Changing a minibinder against a GADD45 alpha-like protein

A leucine on one of the target's helices sits at the middle of this binding site, with a methionine nearby and charged residues toward the edges. The target is the growth arrest and DNA damage-inducible protein GADD45 alpha-like from Neoheterodontei, or possibly one domain of it. All structures and binding effects here come from computation, and none is an experimental finding.

Target sequence: MTLPDHEEISMPEKKIEKSSGQCLCKVLVRARDDGRLVCGVFDSASRLTTRPEEVMVCVLPETAPADITTSMQHKLIEAYCLENDIQVIKIKNSEKMGILLNKDAQLKSEMDNPVTTPTLDTSCVLVEWPPKPHINKHEHRLLDFIWSKQVTQLDLPI

Starting binder, 75 residues: MTKQEAYLKLVKRGLKIKFKGDIEEGIKDNKKTKKTVKKLKKAIENVLDNPEDITTKSFKEIAELYYELFPDRLQ

Predicted structure:
């Protein structure tokens, strides 16, 4: 009788969390392609202070422990988002968001002109609402998952 | 409003509302490094009184003092 049984791992909440991470990937890629991403701390702070109502969600990757400046910037952005009823998603890995959002931009730059497709600064990203109030299925599922939480931690399954 | 002005507004609001309250609660909750708390409170007050004077050095000083007091909040 040496066969392990892993039934304690099959929890519905863990399956929903992984599915929500998959939805976030699709939301981010669609928003990038639509021109609805605001990238970088300064551009994000500008959008948050001038037109916070246009922001659907704020996405903050994990920071390196030694990078206290970026860590403090993230805490101030998070506080501002919560004050304005903007949900915050924290990404468990510091590199996955850059990998997700920048891989196609480098390929396109190599094919056309290497200086015409700049790399996105994914250290802080806002997703804006579409011009119409109609959100897609992945956005709907993501928002349903996060709406009752001020801050959600997700992994990007990439 | 310029990007720099927008960033300073967000920093000012965050320092005034969220982190100033956290620092004052930290003083009440334990007796560690009173000197560090005093330095941090003064650094924040200087930025709140003169938000146009926020520099990379003054912001880094605030971050260093904050995480000296609250190392578990680094992340």
């Amino acid at each position: 009788m040496t066969l392990p049984d892993h039934e304690e791992i099959s929890m519905p909440e863990k399956k929903i969390e992984k599915s929500s991470g998959q939805c976030l990937c699709k939301v981010l890629v669609r928003a990038r392609d639509d021109g609805r991403l605001v990238c970088g701390v300064f551009d994000s702070a500008s959008r948050l202070t001038t037109r916070p109502e246009e922001v659907m969600v704020c996405v903050l990757p994990e920071t390196a422990p030694a990078d206290i400046t970026t860590s403090m910037q993230h805490k101030l952005i998070e506080a501002y988002c919560l004050e304005n009823d903007i949900q915050v998603i924290k990404i468990k890995n510091s590199e996955k968001m850059g990998i997700l959002l920048n891989k196609d931009a480098q390929l396109k730059s190599e094919m056309d002109n290497p200086v015409t497709t700049p790399t996105l600064d994914t250290s802080c990203v806002l997703v804006e609402w579409p011009p119409k109030p109609h959100i897609n299925k992945h956005e709907h599922r993501l928002l349903d998952f996060i709406w009752s939480k001020q801050v959600t931690q997700l992994d990007l399954p990439i | 409003m310029t990007k720099q002005e927008a960033y300073l507004k967000l920093v000012k609001r965050g320092l005034k509302i969220k982190f100033k309250g956290d620092i004052e609660e930290g003083i009440k909750d334990n007796k560690k490094t009173k000197k560090t708390v005093k330095k941090l409170k003064k650094a924040i007050e200087n930025v709140l009184d003169n938000p146009e004077d926020i520099t990379t050095k003054s912001f880094k000083e605030i971050a260093e003092l904050y995480y000296e007091l609250f190392p578990d909040r680094l992340q």

That leucine is the target's Leu76, which the binder approaches with its first and third helices. Each trial changes the current lead, initially the starting design, and is compared with it.

1. Does changing the binder's phenylalanine 19 to glutamine and asparagine 50 to serine hurt binding? Yes, predicted binding falls sharply. Phe19, on the first helix, lies against the target's Met72, Lys75 and Leu76, while Asn50 is in a loop with no lasting contact. The variant cannot be placed reliably on the target. A polar amide may cover that greasy patch poorly, but the two changes are not tested separately.

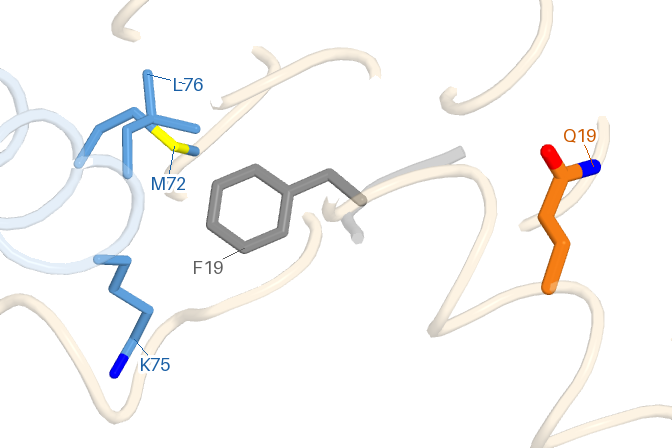
Phenylalanine 19 to glutamine, laid onto the earlier design's pose near the target's Met72, Lys75 and Leu76, with the old side chain gray, the new one orange and target residues blue. Each close-up shows one of several predicted models, with close polar atoms joined by dashes; some don't hold up in repeat predictions, and the text doesn't count them.

2. How do alanine 6 to phenylalanine and phenylalanine 59 to leucine look for binding? Very poor, with a large predicted loss and no dependable pose. The binder's Ala6 rests against the target's Ser46, and its Phe59 reaches from the third helix across the target's Thr69, Met72, Gln73 and Leu76. Crowding at the first position, thinner coverage at the second, or both could be responsible.

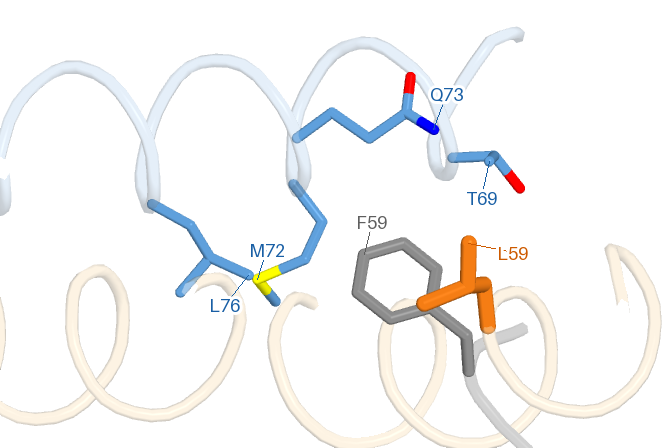
Phenylalanine 59 to leucine, overlaid on the earlier pose beside the target's Thr69, Met72, Gln73 and Leu76.

3. Do leucine 10 to tryptophan and alanine 63 to tryptophan make the binder bind better? No, it is predicted to bind far worse. The binder's Leu10 nestles among the target's Ala45, Leu48, Thr49, Leu76, Ile77 and Tyr80, and its Ala63 meets the target's Ile68 and Met72. No reliable arrangement emerges for the variant, suggesting that at least one of these spaces is too tight for an indole ring.

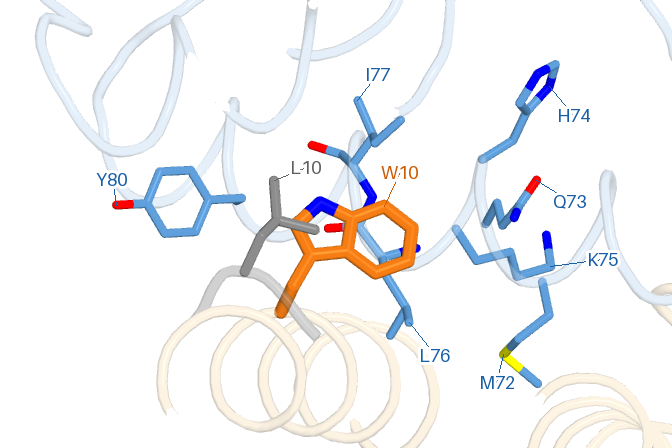
Leucine 10 to tryptophan, overlaid on the earlier pose with target residues including Leu76, Ile77 and Tyr80.

4. Does isoleucine 62 to valine retain, exceed or fall short of the current lead's binding? It is predicted to retain it. The binder's Ile62, on the third helix, has no persistent target contact, and valine only grazes the target's Met72. Removing a carbon here seems to matter little, and the change is not kept.

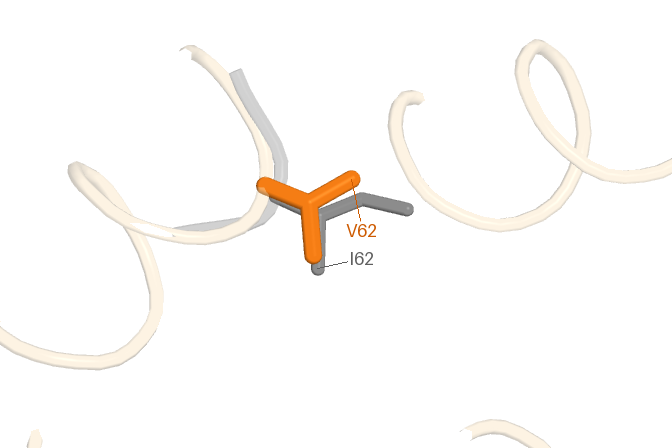
Isoleucine 62 to valine, with no target residue close enough to draw.

5. How do alanine 6 to methionine and tyrosine 66 to leucine alter recognition of the target? Modelled recognition worsens greatly, and the variant's placement is uncertain. A long side chain replaces the binder's methyl group beside the target's Ser46, while the third helix loses the ring that lies on the target's Met72. Position 6 may again be crowded, though the lost ring could also contribute.

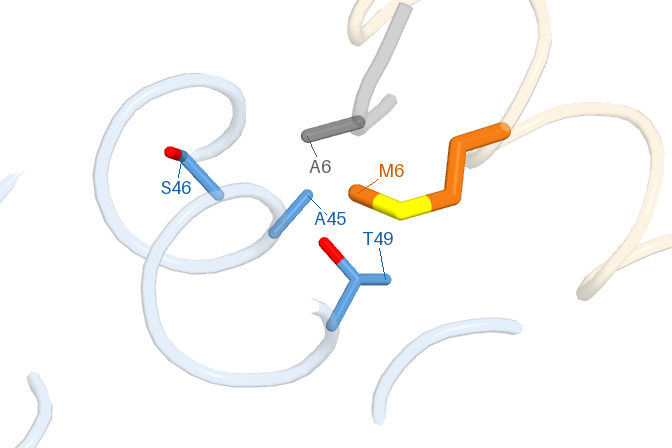
Alanine 6 to methionine, overlaid on the earlier pose near the target's Ala45, Ser46 and Thr49.

6. Do lysine 3 to methionine and lysine 60 to leucine hurt binding? Yes, heavily, in a prediction that yields no trustworthy pose. The binder's Lys3 forms a salt bridge with the target's Asp43, which uncharged methionine cannot do. Its Lys60 only brushes the target's Ile68 and Thr69. Losing the bridge is a plausible cause, but the pairing leaves that open.

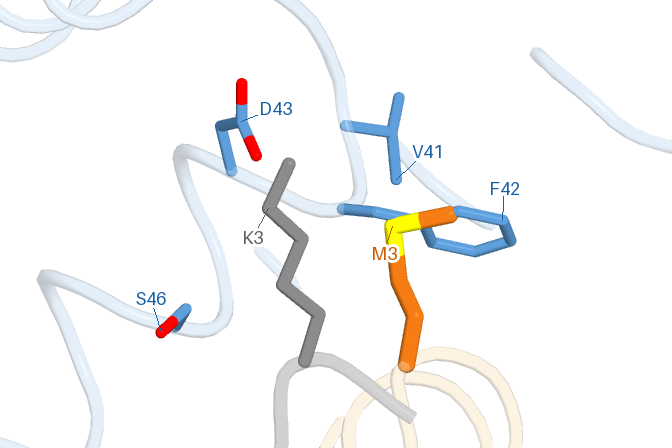
Lysine 3 to methionine, overlaid on the earlier pose near the target's Val41, Phe42, Asp43 and Ser46.

7. How do lysine 3 to arginine and leucine 74 to phenylalanine look for binding? Poor; predicted binding deteriorates, and the new contacts cannot be read with confidence. Arginine keeps the positive charge facing the target's Asp43 but has a longer reach and broader tip. The binder's Leu74, in its tail, leans on the target's Ile68, where a rigid ring may fit less well. Either could explain the drop.

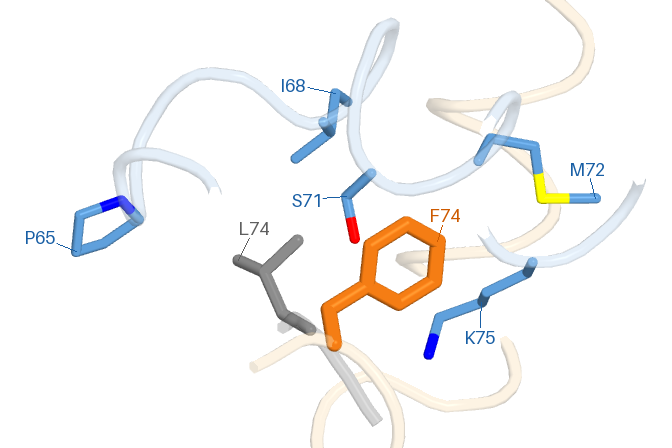
Leucine 74 to phenylalanine, with target residues including Pro65, Ile68 and Met72.

8. Does glycine 14 to methionine make the binder bind better? No, computed binding is far weaker. The binder's Gly14, on the first helix, makes glancing contact with the target's Leu76, and with methionine there is no convincing pose. The likely reading is that the helix passes too close to take a large side chain comfortably.

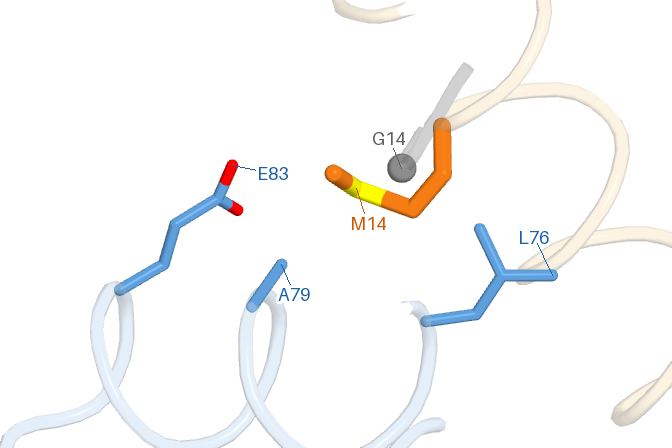
Glycine 14 to methionine, near the target's Leu76, Ala79 and Glu83.

9. Does alanine 6 to tyrosine match, beat or trail the current lead? It trails far behind in predicted binding. The binder's alanine sits against the target's Ser46, whereas the tyrosine variant finds no dependable placement. Here position 6 changes alone, and the result agrees with the phenylalanine and methionine trials: there appears to be little room for bulk.

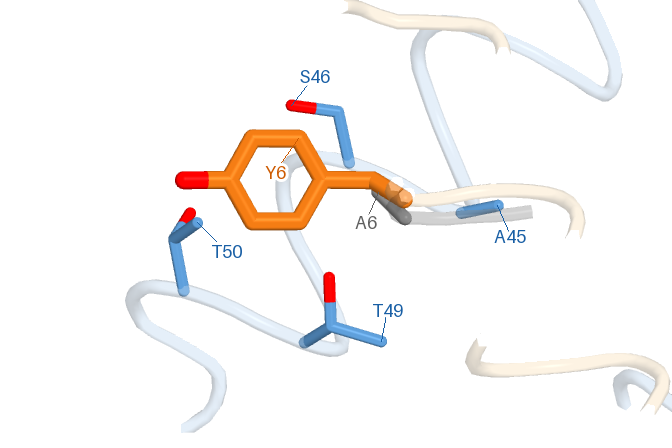
Alanine 6 to tyrosine, near the target's Ala45, Ser46, Thr49 and Thr50.

10. How does glutamine 75 to methionine alter recognition? Predicted recognition is essentially unchanged. The binder's last residue skims the target's Thr63, Ser71 and Lys75 as glutamine, and the target's Glu62 and Lys75 as methionine. Such light contact probably contributes little either way, so the current lead stands.

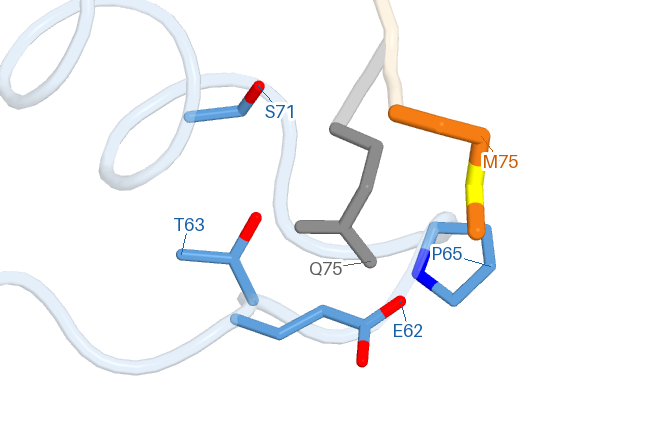
Glutamine 75 to methionine, near the target's Glu62, Thr63, Pro65 and Ser71.

11. Does glycine 14 to phenylalanine hurt binding? Yes, the model has it binding worse. Where glycine only grazes the target's Leu76, the ring settles against the target's Met72, Lys75, Leu76 and Ala79. However, the binder's Leu10 loses the target's Leu48 and Ile77, and its Arg13 no longer lies against the target's Glu83. The ring seems to gain its contacts by displacing the helix, consistent with the crowding inferred for methionine.

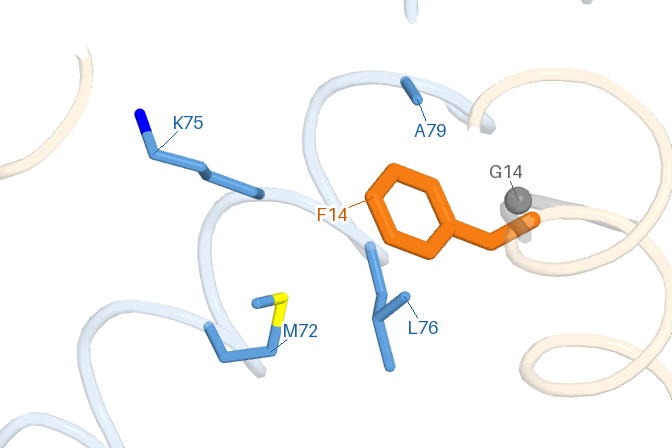
Glycine 14 to phenylalanine, with the target's Met72, Lys75, Leu76 and Ala79.

12. How does glycine 21 to arginine look for binding? Promising: predicted binding improves, and this variant becomes the current lead. Neither residue keeps a contact with the target, so the interface offers no explanation. Replacing a flexible glycine might steady the binder's first helix, but that is conjecture.

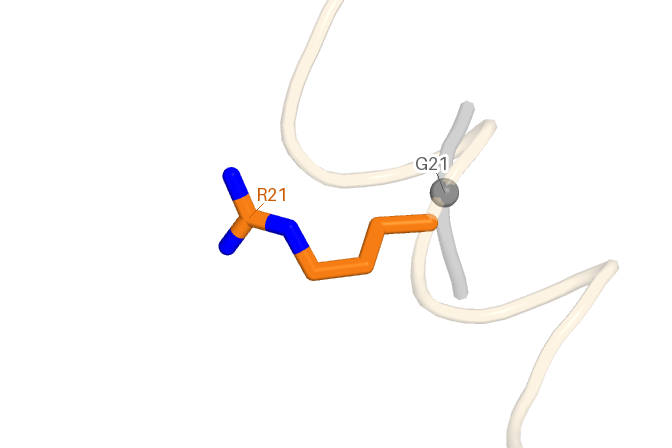
Glycine 21 to arginine, with no target residue close enough to draw.

13. Do glutamate 45 to alanine and threonine 56 to glutamate make the binder bind better? Yes, computed binding goes up, and both are carried forward. These binder positions, on the second and third helices, make no lasting target contact before or after. Elsewhere, the binder's Lys60 comes to rest on the target's Ile68 as its Tyr67 and Leu74 leave it, and Tyr67 gains a hydrogen bond to the backbone of the target's Ser71. The effect looks indirect, and neither change can be credited alone.

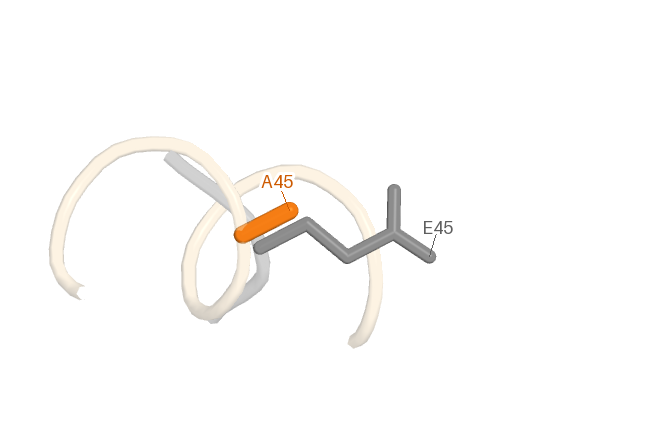
Glutamate 45 to alanine, with no target residue close enough to draw.

14. With lysine 3 to arginine and phenylalanine 19 to glycine, does the binder retain, exceed or fall short of the current lead's binding? It is predicted to fall far short, with no reliable pose. The binder's Lys3 lies along the target's Asp43 and pairs with its charge, while its Phe19 covers the target's Met72 and Leu76. Glycine removes that cover and may loosen the helix, but arginine also features in an earlier loss, so the blame is unsettled.

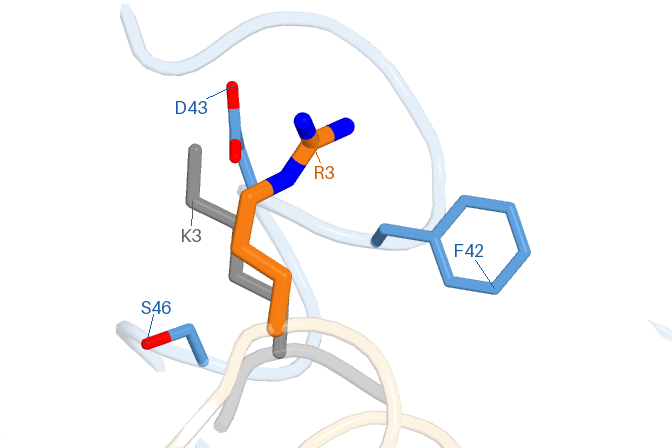
Lysine 3 to arginine, near the target's Phe42, Asp43 and Ser46.

15. How does phenylalanine 59 to methionine alter recognition? Modelled recognition becomes much worse. The binder's ring presses on the target's Thr69, Met72, Gln73 and Leu76, whereas methionine only brushes Thr69, Met72 and Leu76. The target's Ile68 also trades the binder's Lys60 for its Tyr67 and Leu74. Together with the leucine trial, this suggests that the spot needs a broad, flat side chain as well as a hydrophobic one.

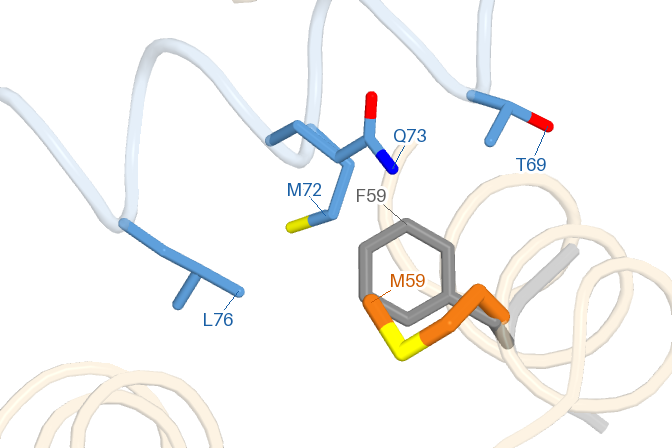
Phenylalanine 59 to methionine, with the target's Thr69, Met72, Gln73 and Leu76.

16. Do arginine 13 to lysine and tyrosine 67 to phenylalanine hurt binding? No, predicted binding is about the same, and the pair is not kept. The binder's Lys13 still meets the target's Tyr80 but lacks arginine's salt bridge to the target's Glu83. Its Phe67 gives up the hydrogen bonds to the target's Ser71, stays against Ser71 and Met72, and adds the target's Lys75.

Elsewhere, the binder's Leu15 gains the target's Leu76, and its Ile17 gains the target's Ala79 and Glu83. Its Tyr7, Lys18 and Phe19 lose packing with the target's Gln73, Ala79 and Met72 respectively. Gains and losses may simply cancel.

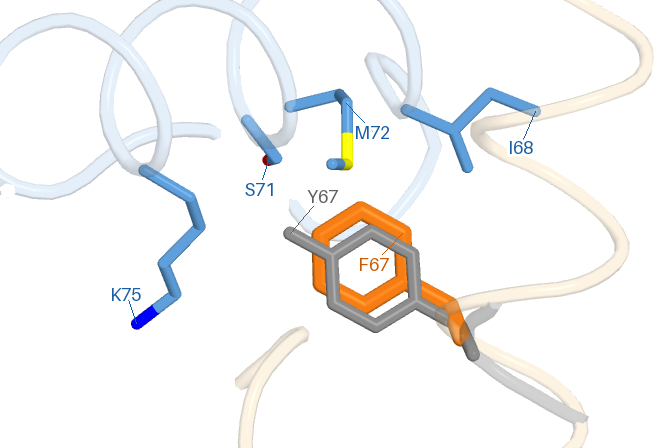
Tyrosine 67 to phenylalanine, with the target's Ile68, Ser71, Met72 and Lys75.

17. How do lysine 18 to isoleucine and tyrosine 67 to phenylalanine look for binding? Promising; binding is predicted to improve, and both enter the current lead. The binder's Lys18 lies on the target's Ala79, whereas Ile18 sets a branched hydrocarbon against the target's Leu76. The binder's Phe67 again trades hydrogen bonds for packing along the target's Ser71, Met72 and Lys75, and its Leu15 and Ile17 make the same gains as before.

Meanwhile, the binder's Phe19 leaves the target's Met72 and Leu76, and its Arg73 loses a backbone hydrogen bond to the target's Lys75. Compared with the previous trial, the advantage could come from Ile18, from keeping Arg13, or from both.

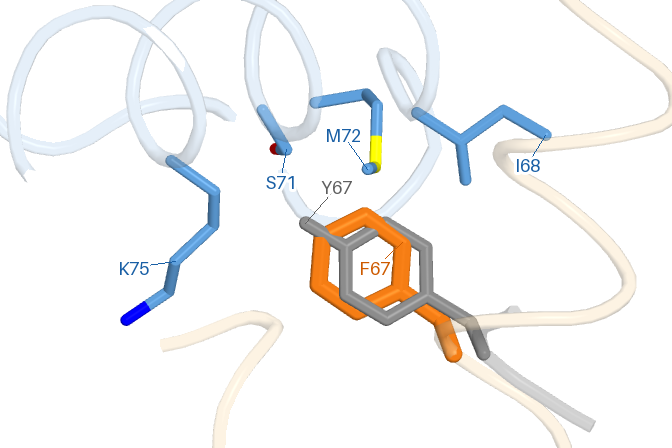
Tyrosine 67 to phenylalanine, beside the target's Ile68, Ser71, Met72 and Lys75.

18. Does glycine 14 to serine make the binder bind better? No, computed binding stays about the same. The binder's glycine only skims the target's Leu76, while serine rests on it and hydrogen bonds to its backbone. A small side chain apparently fits where methionine and phenylalanine do not, but the new bond brings no clear gain, and glycine stays.

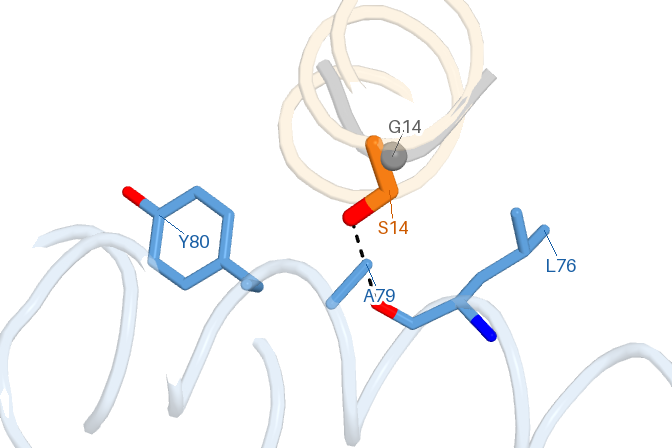
Glycine 14 to serine, near the target's Leu76, Ala79 and Tyr80.

The best design overall comes from trial 17, with far better predicted binding than the start and a confidently modelled interface. It carries lysine 18 to isoleucine, glycine 21 to arginine, glutamate 45 to alanine, threonine 56 to glutamate and tyrosine 67 to phenylalanine.

Final binder sequence: MTKQEAYLKLVKRGLKIIFKRDIEEGIKDNKKTKKTVKKLKKAIANVLDNPEDITEKSFKEIAELYFELFPDRLQ

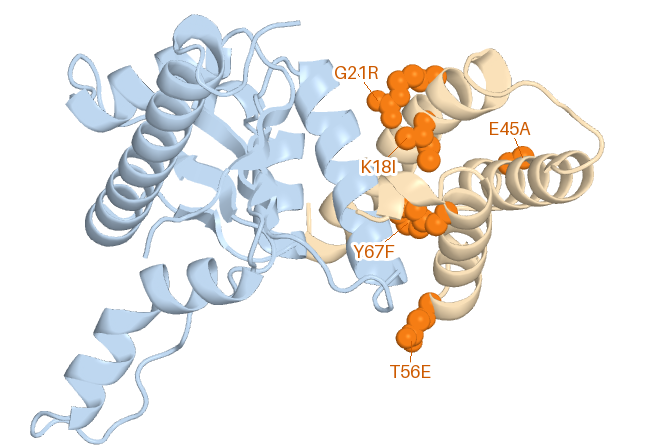
The whole final complex, with the target pale blue, the binder pale orange and side chains that differ from the start as orange spheres.

What does this target want from a binder? The predictions favor close hydrophobic cover of its Leu76 and Met72. The binder's Leu10, Val11, Leu15, Ile18 and Phe59 surround the leucine, while its Phe59, Ala63, Tyr66 and Phe67 enclose the methionine. The case for a ring is clearest at binder position 59. At 67, the ring appears able to do without a hydroxyl.

Toward the edges, the favored design keeps Tyr7 hydrogen bonded to the target's Gln73, and pairs its Lys3 and Arg13 with the target's Asp43 and Glu83, although no trial isolates these interactions. The predictions also favor small residues where the first helix runs close: alanine at 6, and glycine or serine at 14. They argue against bulk at those positions, even when it adds contacts, and, less firmly, against tryptophan at both 10 and 63 or removing the ring at 19. Positions away from the interface deserve attention too, since Arg21 and the pair Ala45 and Glu56 raise predicted binding without any lasting contact with the target.